The starting design was a 119-residue nanobody with no well-defined place on its target, an AMP-dependent synthetase/ligase domain-containing protein from Nocardioidaceae. Every structure and binding outcome here came from computation rather than experiment.

Target sequence, possibly a single domain: MRSRSVTNVSWDLLDAPVIHGRGEEPVIQAPAGRTWTHARLLEEVAALGGLLHHLGVGPGVPVVVDLAEDHAVEAVVAALATARVGGVVRTDEDPAAPVTVVSGGVDPAPDGRTRLVRTRGGEVVVEPDLDWSVMLRAGRTDPAACEVLEPGAAYSPTRSVVEQAEALAAEPAPYAPEALRRLLQV

Starting nanobody: EVQLVESGGGLVQPGGSLRLSCAASGRTDSIKFMGWFRQAPGQEREFVALISWDGDIIDYSDSAKGRFTISRDNAKNTVYLQMNSLKPEDTGVYFCAASVSYIKGWDYWGQGTQVTVSS

Folding the sequences together gives this model.
């Protein structure tokens, strides 16, 4: 009988370990930073995935991730959430992207496009921009299911989902936040 | 809220087959995944197979691939594990499990059914 494998980077990295009983093992670990377990990171990724899906992200739809160096975990979450719903991860401007994820401290959106903004505390995110923390809380009420993709589906302009999964498998968990962001091309 | 009852365990010779059943009752409309785990004496419980409630997602452990098949009978709210080419290392207590969330792991467990593979 043919197995109906789930082809999705988020499934391979997060859902499978959780379902296999390893959810409390670390996936992101840094000496001076927070440790993220598979289960905890999955919750964030699924919550953001729910928001992205609500905003029109689905199979083949690009999302621009343009987060500052100090937002390494947020970049990981944004990339995996995009992949989870079948979207295509971009790091450069894409007019087809319904959502751009950015760090705070930038000028207002020049064309009224939807931006999800991660601040550094004390900053107020002004409409039409969306605040990362507020939206993550909202996304927890309708977290995204993991999309079942064709093996040749794009993860990014340069890698298929399968190629991205192979890149991750070559360097096993746990990861420093910056290492995982590089592996996810964000 | 959800009750799971396993059946179908037993004693079988190597190379033989068994079919396990797991009947779900209660708030079954909340279930997203059903699955099977097993536990040999002195070992941790290990994942065997899962199926999504709608049947679109199926996954197996490496030890189960090619020998075991998980399936669902929609009319009976029942999940089956067909186990072929059984080996002594498949011996253990097999637990049915259900998950009501894609992200929180397994919420409900059955009492288990014993599978013994021995000549």
């Amino acid at each position: 009988m043919r197995s109906r494998s789930v082809t999705n980077v988020s499934w391979d990295l997060l859902d499978a370990p959780v379902i296999h009983g390893r959810g409390e093992e670390p996936v992101i670990q840094a000496p001076a930073g927070r440790t993220w377990t598979h289960a905890r990171l999955l919750e964030e990724v699924a919550a953001l995935g729910g928001l992205l899906h609500h905003l029109g992200v689905g199979p083949g739809v690009p999302v621009v991730v343009d987060l500052a160096e100090d937002h390494a975990v947020e970049a990981v979450v944004a990339a995996l959430a995009t992949a989870r719903v079948g979207g295509v991860v971009r790091t450069d401007e894409d007019p087809a992207a319904p959502v751009t994820v950015v760090s705070g401290g930038v000028d207002p959106a020049p064309d009224g496009r939807t931006r999800l903004v991660r601040t550094r505390g004390g900053e107020v995110v002004v409409e039409p921009d969306l605040d990362w923390s507020v939206m993550l809380r909202a996304g927890r009420t309708d977290p995204a299911a993991c999309e079942v993709l064709e093996p040749g589906a794009a993860y990014s302009p340069t890698r298929s989902v399968v190629e991205q999964a192979e890149a991750l498998a070559a360097e096993p968990a746990p990861y420093a936040p910056e290492a995982l962001r590089r592996l996810l091309q964000v | 809220e959800v009750q799971l009852v396993e059946s179908g365990g037993g004693l079988v010779q190597p190379g033989g087959s068994l079919r396990l059943s797991c009947a779900a009752s209660g708030r079954t409309d909340s279930i997203k995944f059903m699955g099977w785990f097993r536990q040999a004496p002195g070992q941790e419980r290990e994942f065997v197979a899962l199926i999504s409630w709608d049947g679109d997602i199926i996954d197996y452990s490496d030890s189960a691939k090619g020998r075991f098949t998980i399936s669902r009978d929609n009319a009976k709210n029942t999940v089956y594990l067909q186990m072929n080419s059984l080996k002594p290392e498949d011996t253990g207590v097999y637990f049915c499990a259900a998950s009501v969330s894609y992200i929180k792991g397994w919420d409900y467990w059955g009492q288990g059914t014993q599978v013994t593979v021995s000549s």

Numbering runs sequentially along each chain, without an antibody scheme. Each candidate was made from the best design so far, the parent sequence, and compared with it.

## Candidate 1: D59W

The first swap replaced a CDR2 aspartate, which had no assignable contacts, with a large aromatic. It came out behind in the prediction. The nanobody still had no settled position, so no contact explained the loss.

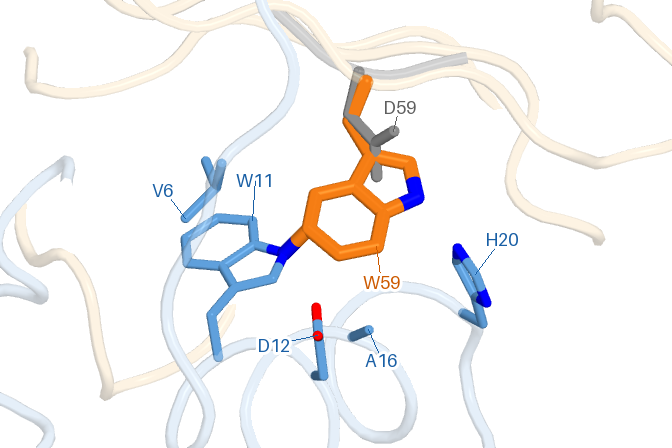
D59W near target V6, W11, A16 and H20, with the old side chain gray, the new one orange and target residues blue. Throughout, dashed lines are the polar contacts of just the one model drawn; a bond that most other predictions lack is treated as absent in the text.

## Candidate 2: F33M and D59Q

Flexible methionine replaced a CDR1 ring, and glutamine removed the charge at 59; neither old residue had known partners. The pair came out behind in the prediction. Placement remained uncertain, and the swaps could not be judged separately.

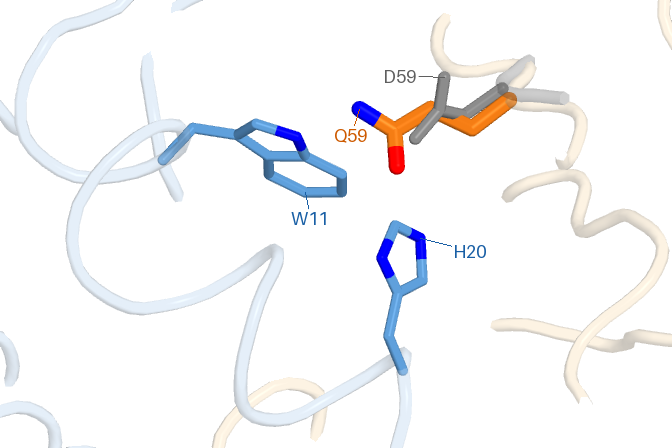
D59Q with target W11 and H20.

## Candidate 3: I57L and I58P

Neighbouring CDR2 isoleucines, neither reliably placed, became leucine and proline. The prediction put this candidate behind, again without a clear binding mode. Proline restricts the backbone and removes its NH, which may have contributed.

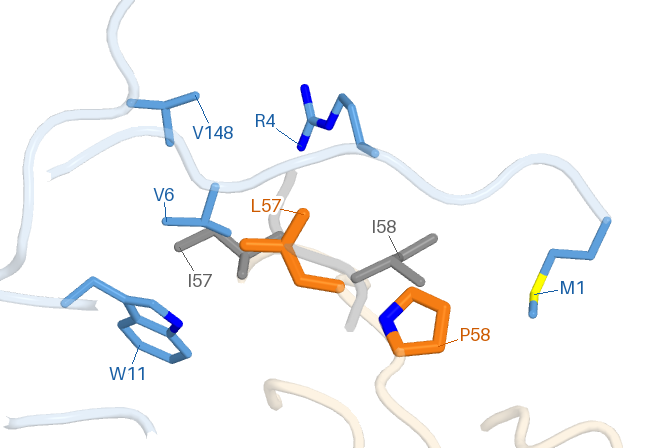
I57L and I58P with target R4, V6, W11 and V148.

## Candidate 4: I58T

I58, still without defined contacts, became threonine, similarly branched but polar. This came out about level in the prediction. No definite orientation emerged, and the starting design remained the parent sequence.

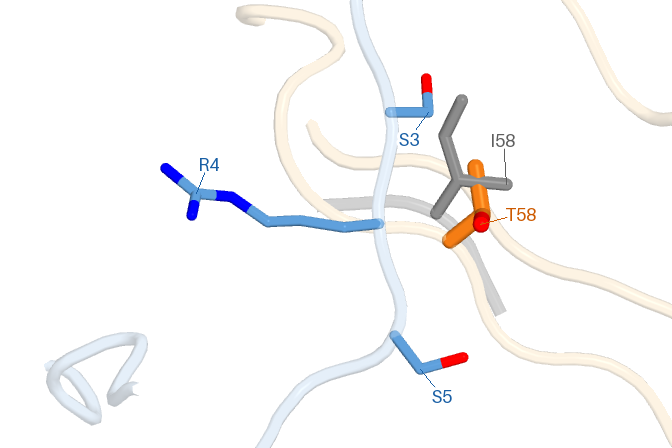
I58T with target S3, R4 and S5.

## Candidate 5: K104M

In CDR3, a lysine with no established partner became methionine, which is similarly long but uncharged. The candidate came out ahead in the prediction and became the parent sequence. The nanobody now had a defined position, with M104 against the target's helical residues W11 and I19. That greasy patch probably welcomed methionine, whereas covering a lysine's charge there would be costly.

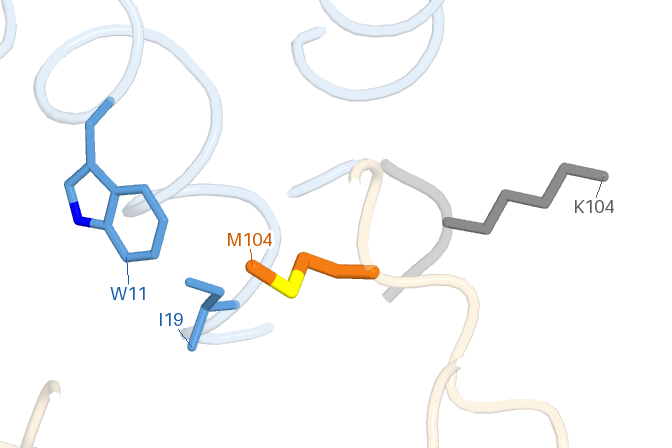
K104M with target W11 and I19.

## Candidate 6: I57Y, I58V and D59Q

These swaps changed a run of CDR2 in which I57 nestled against target V6, W11 and V148, I58 grazed S3, S5 and V6, and D59 rested on W11. Together they came out far behind in the prediction. The defined placement vanished. Tyrosine may have overfilled the space at 57, though no swap was isolated.

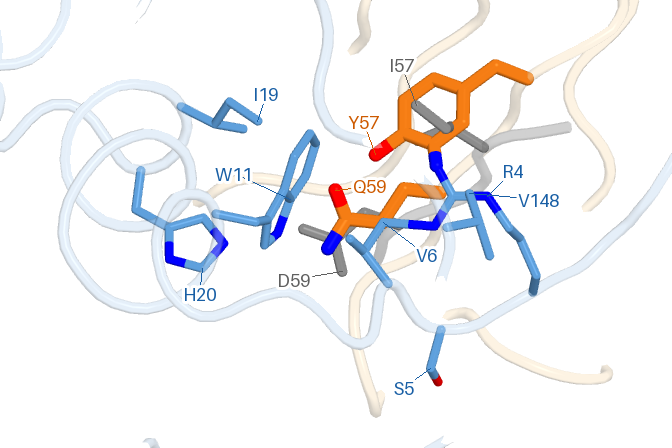
I57Y and D59Q with target V6, W11, H20 and V148.

## Candidate 7: Y102W and M104K

CDR3's Y102, lying on target A144 and A145, grew to tryptophan, while M104, on W11 and I19, reverted to lysine. In the prediction, the combination came out behind. W102 kept only A145 and K104 found no lasting partner, although the nanobody's I103 gained target A46 and P143. Losing the methionine was a likely cause, given candidate 5.

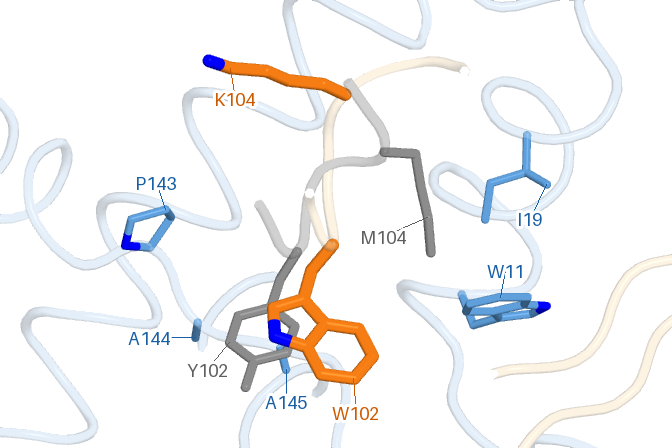
Y102W and M104K with target W11, I19, A144 and A145.

## Candidate 8: I58T and M104N

Threonine replaced I58, which skimmed the target's N-terminal loop, and asparagine replaced M104 over W11 and I19. This pair came out far behind in the prediction, with no reliable placement. I58T had made little difference earlier, albeit in an unplaced design, so suspicion fell on putting a short polar amide against a hydrophobic patch.

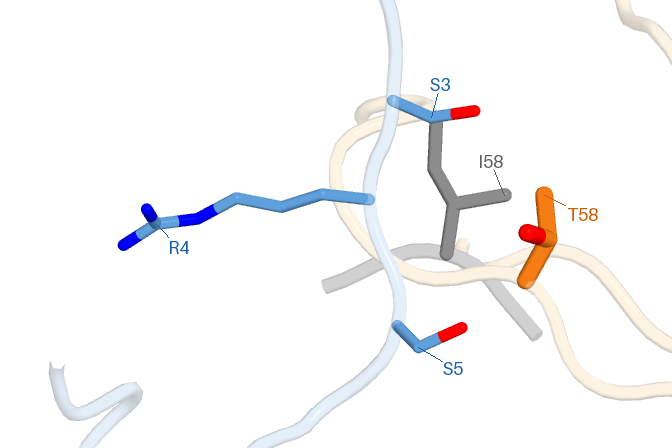
I58T beside target S3, R4 and S5.

## Candidate 9: I57D

I57, tucked against target V6, W11 and V148, became aspartate. The prediction placed this single swap far behind, and the binding mode dissolved. A carboxylate among those nonpolar side chains would probably give up its water without finding a compensating partner.

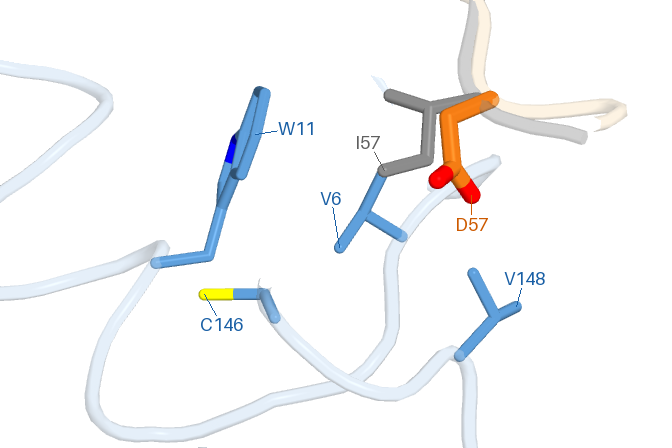
I57D laid onto the parent sequence's pose, with target V6, W11, C146 and V148.

## Candidate 10: D56R and I58Y

In CDR2, D56 only brushed target V148, and I58 lightly met S3, S5 and V6. With arginine and tyrosine in their places, the candidate came out far ahead in the prediction and became the parent sequence.

Y58 lay along target R4 and S5, hydrogen bonding through its backbone to S5, including a main-chain pairing. R56's backbone also bonded to S5. Elsewhere, the nanobody's F33 gained W11, D59 gained R4 and K65 gained S3. The ring may have steadied the target's N-terminal loop against CDR2, and arginine may have suited nearby target E147 better than aspartate did, but their shares were not separated.

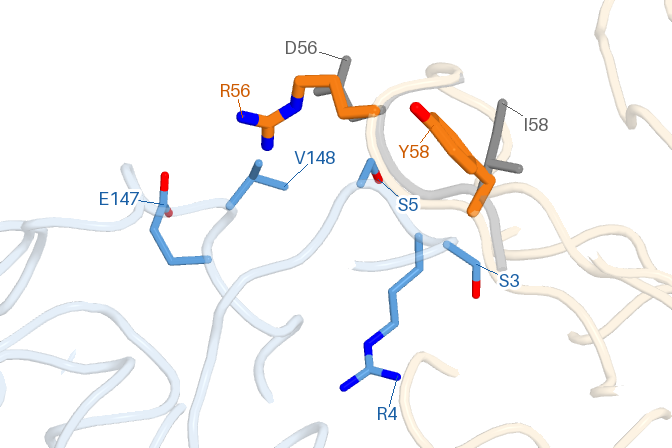
I58Y and D56R with target R4, S5, E147 and V148.

## Candidate 11: F33H and L50I

F33, on target W11, became the more polar histidine, and CDR2's L50, bridging W11 and I19, became isoleucine. These came out behind in the prediction. H33 scarcely reached W11, I50 kept only I19, and D59 also lost its packing against W11, although R56 gained V148. Thinner coverage of the tryptophan was a plausible cause.

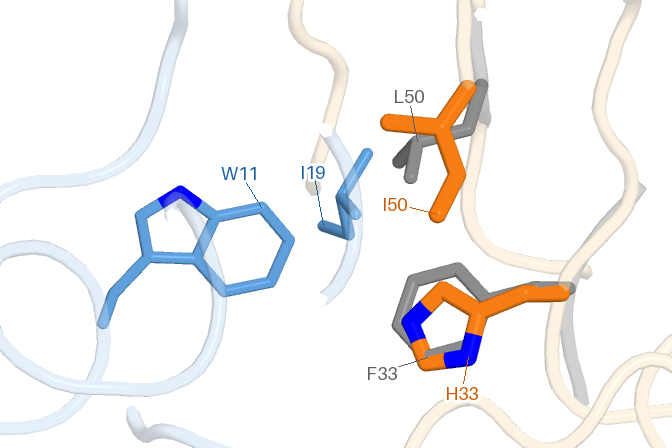
L50I and F33H with target W11 and I19.

## Candidate 12: F33I, D59M and G105N

F33 touched target W11, D59 lay against R4 and W11 and hydrogen bonded to the latter, and CDR3's G105 had no regular partner. Swapped to isoleucine, methionine and asparagine, they came out ahead in the prediction, and all three entered the parent sequence.

M59 kept R4 and W11 without the hydrogen bond, neither I33 nor N105 held a steady contact, and Y102's backbone gained a hydrogen bond to target R84. Methionine may have suited the tryptophan's surroundings better than a charge, though the gain belonged to the set. The ring at 33 was evidently dispensable in this combination.

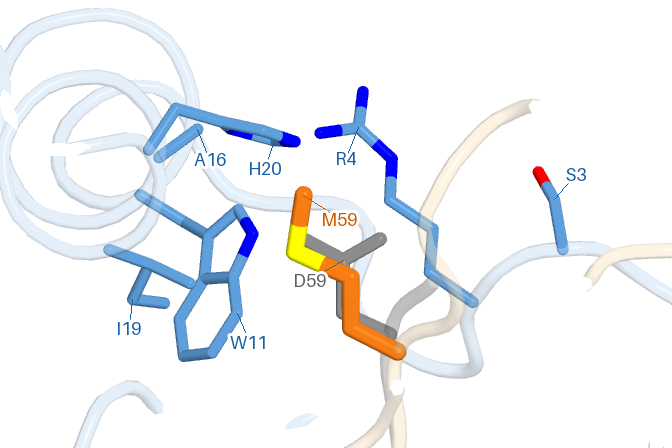
D59M with target R4, W11 and I19.

## Candidate 13: Y58I, Y102N and I103V

Three side chains shrank: Y58, which engaged target R4 and S5; Y102, which covered A144 and A145 and bonded to R84; and I103, which touched L42. The result came out far behind in the prediction.

I58 touched only S3, and its hydrogen bonds to S5 were gone. N102 kept its predecessor's contacts and added a hydrogen bond to the P143 backbone, V103 retained L42, and M104 gained target V18. With CDR3's contacts preserved, losing the ring at 58 was the likeliest explanation.

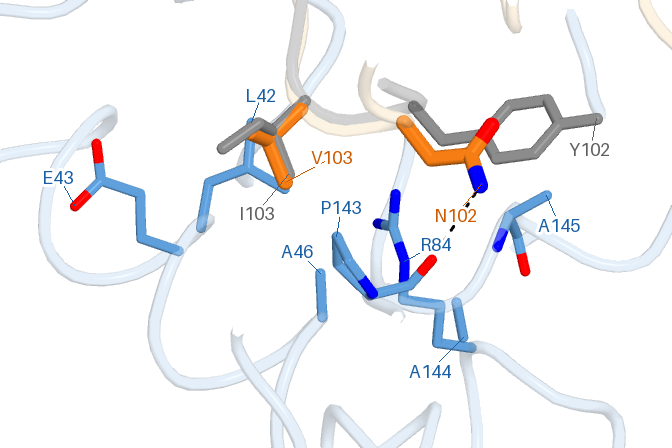
Y102N and I103V with target L42, R84, P143, A144 and A145.

## Candidate 14: R56W and I57L

Tryptophan replaced R56, whose backbone bonded to target S5, and leucine replaced I57 against V6 and W11. Here the prediction had the candidate far behind, with no dependable position on the target. Lost charge, added bulk or altered branching at 57 could each have disturbed the loop.

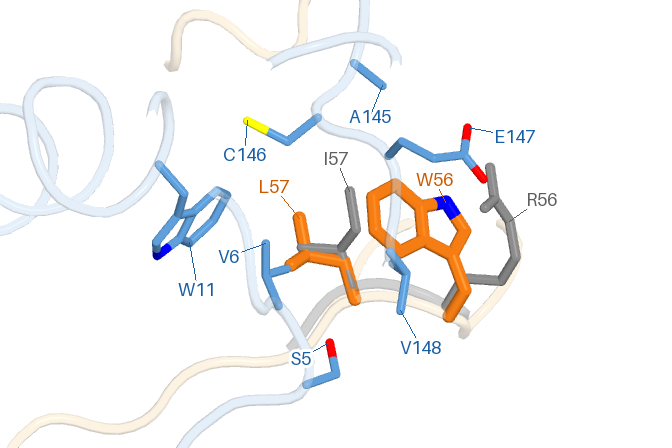
I57L and R56W laid onto the parent sequence's pose, with target S5, V6, W11 and E147.

## Candidate 15: L50M, R56A and Y58A

L50, touching target I19, became methionine, while R56 and Y58, both bonded to S5, were cut to alanine. They came out far behind in the prediction, and the complex lost its defined arrangement. Alanine can make the same backbone bonds, so the larger side chains may have been holding those bonds in place, although L50M could also have contributed.

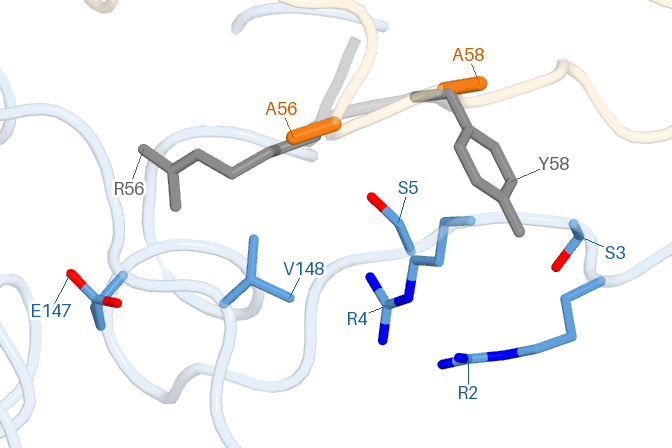
Y58A and R56A laid onto the parent sequence's pose, with target R4, S5, E147 and V148.

## Candidate 16: Y102N and I103R

Y102, engaging target R84, A144 and A145, became asparagine, and I103, against L42, became arginine. This CDR3 pair came out far behind in the prediction and could not be placed reliably. Asparagine had kept its contacts in candidate 13, making arginine the stronger suspect: it would bring a positive charge to hydrophobic L42, in the neighbourhood of R84.

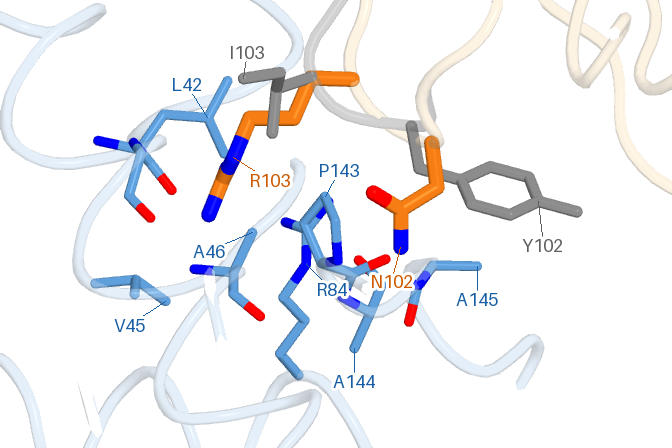
Y102N and I103R laid onto the parent sequence's pose, with target L42, R84, A144 and A145.

## Candidate 17: Y58W

Y58, lying along target R4 and S5 with backbone bonds to S5, became tryptophan. The swap came out ahead in the prediction and was kept. W58 preserved those interactions and extended over R2 and S3, so the broader ring probably helped by covering more of the N-terminal loop.

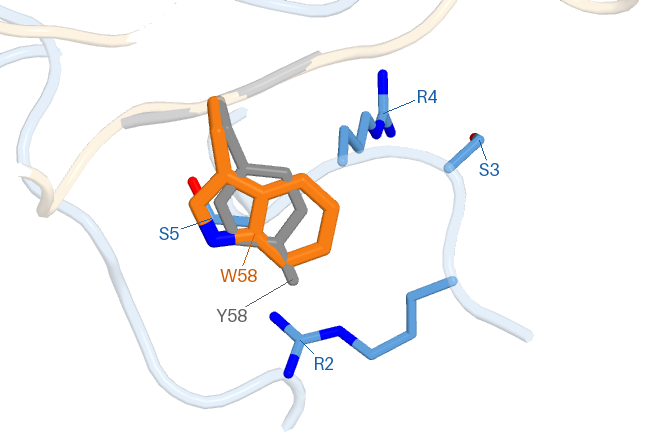
Y58W with target R2, S3, R4 and S5.

## The resulting design

Candidate 17 was the best overall, carrying F33I, D56R, I58W, D59M, K104M and G105N. It came out far ahead of the start in the prediction, with a confidently modelled interface.

Final nanobody: EVQLVESGGGLVQPGGSLRLSCAASGRTDSIKIMGWFRQAPGQEREFVALISWDGRIWMYSDSAKGRFTISRDNAKNTVYLQMNSLKPEDTGVYFCAASVSYIMNWDYWGQGTQVTVSS

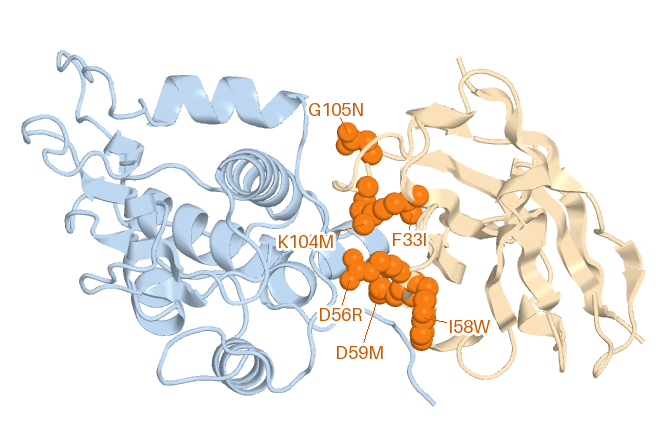
The whole final complex, with the target pale blue, the nanobody pale orange and side chains differing from the start as orange spheres.

The predictions favored nonpolar cover for the target's W11 and I19. Methionines at nanobody positions 59 and 104 touched both, I57 met W11 and V6, and L50 and framework F47 met I19.

Along the target's N-terminal loop, they favored a large aromatic at 58, with tryptophan ahead of tyrosine, alongside backbone hydrogen bonds from R56 and W58 to S5. Framework Y60 paired its backbone with target S3, which K65 also touched. Arginine at 56 offered a salt bridge to target E147 and contact with V148. In CDR3, Y102 covered target A144 and A145 and bonded through its backbone to R84, while hydrophobic I103 met L42.

The clearest things to avoid were aspartate at 57 and lysine at 104. Less certainly, because other swaps accompanied them, the predictions also disfavored asparagine at 104, arginine at 103, tyrosine or leucine at 57, and giving up the arginine at 56 or the ring at 58.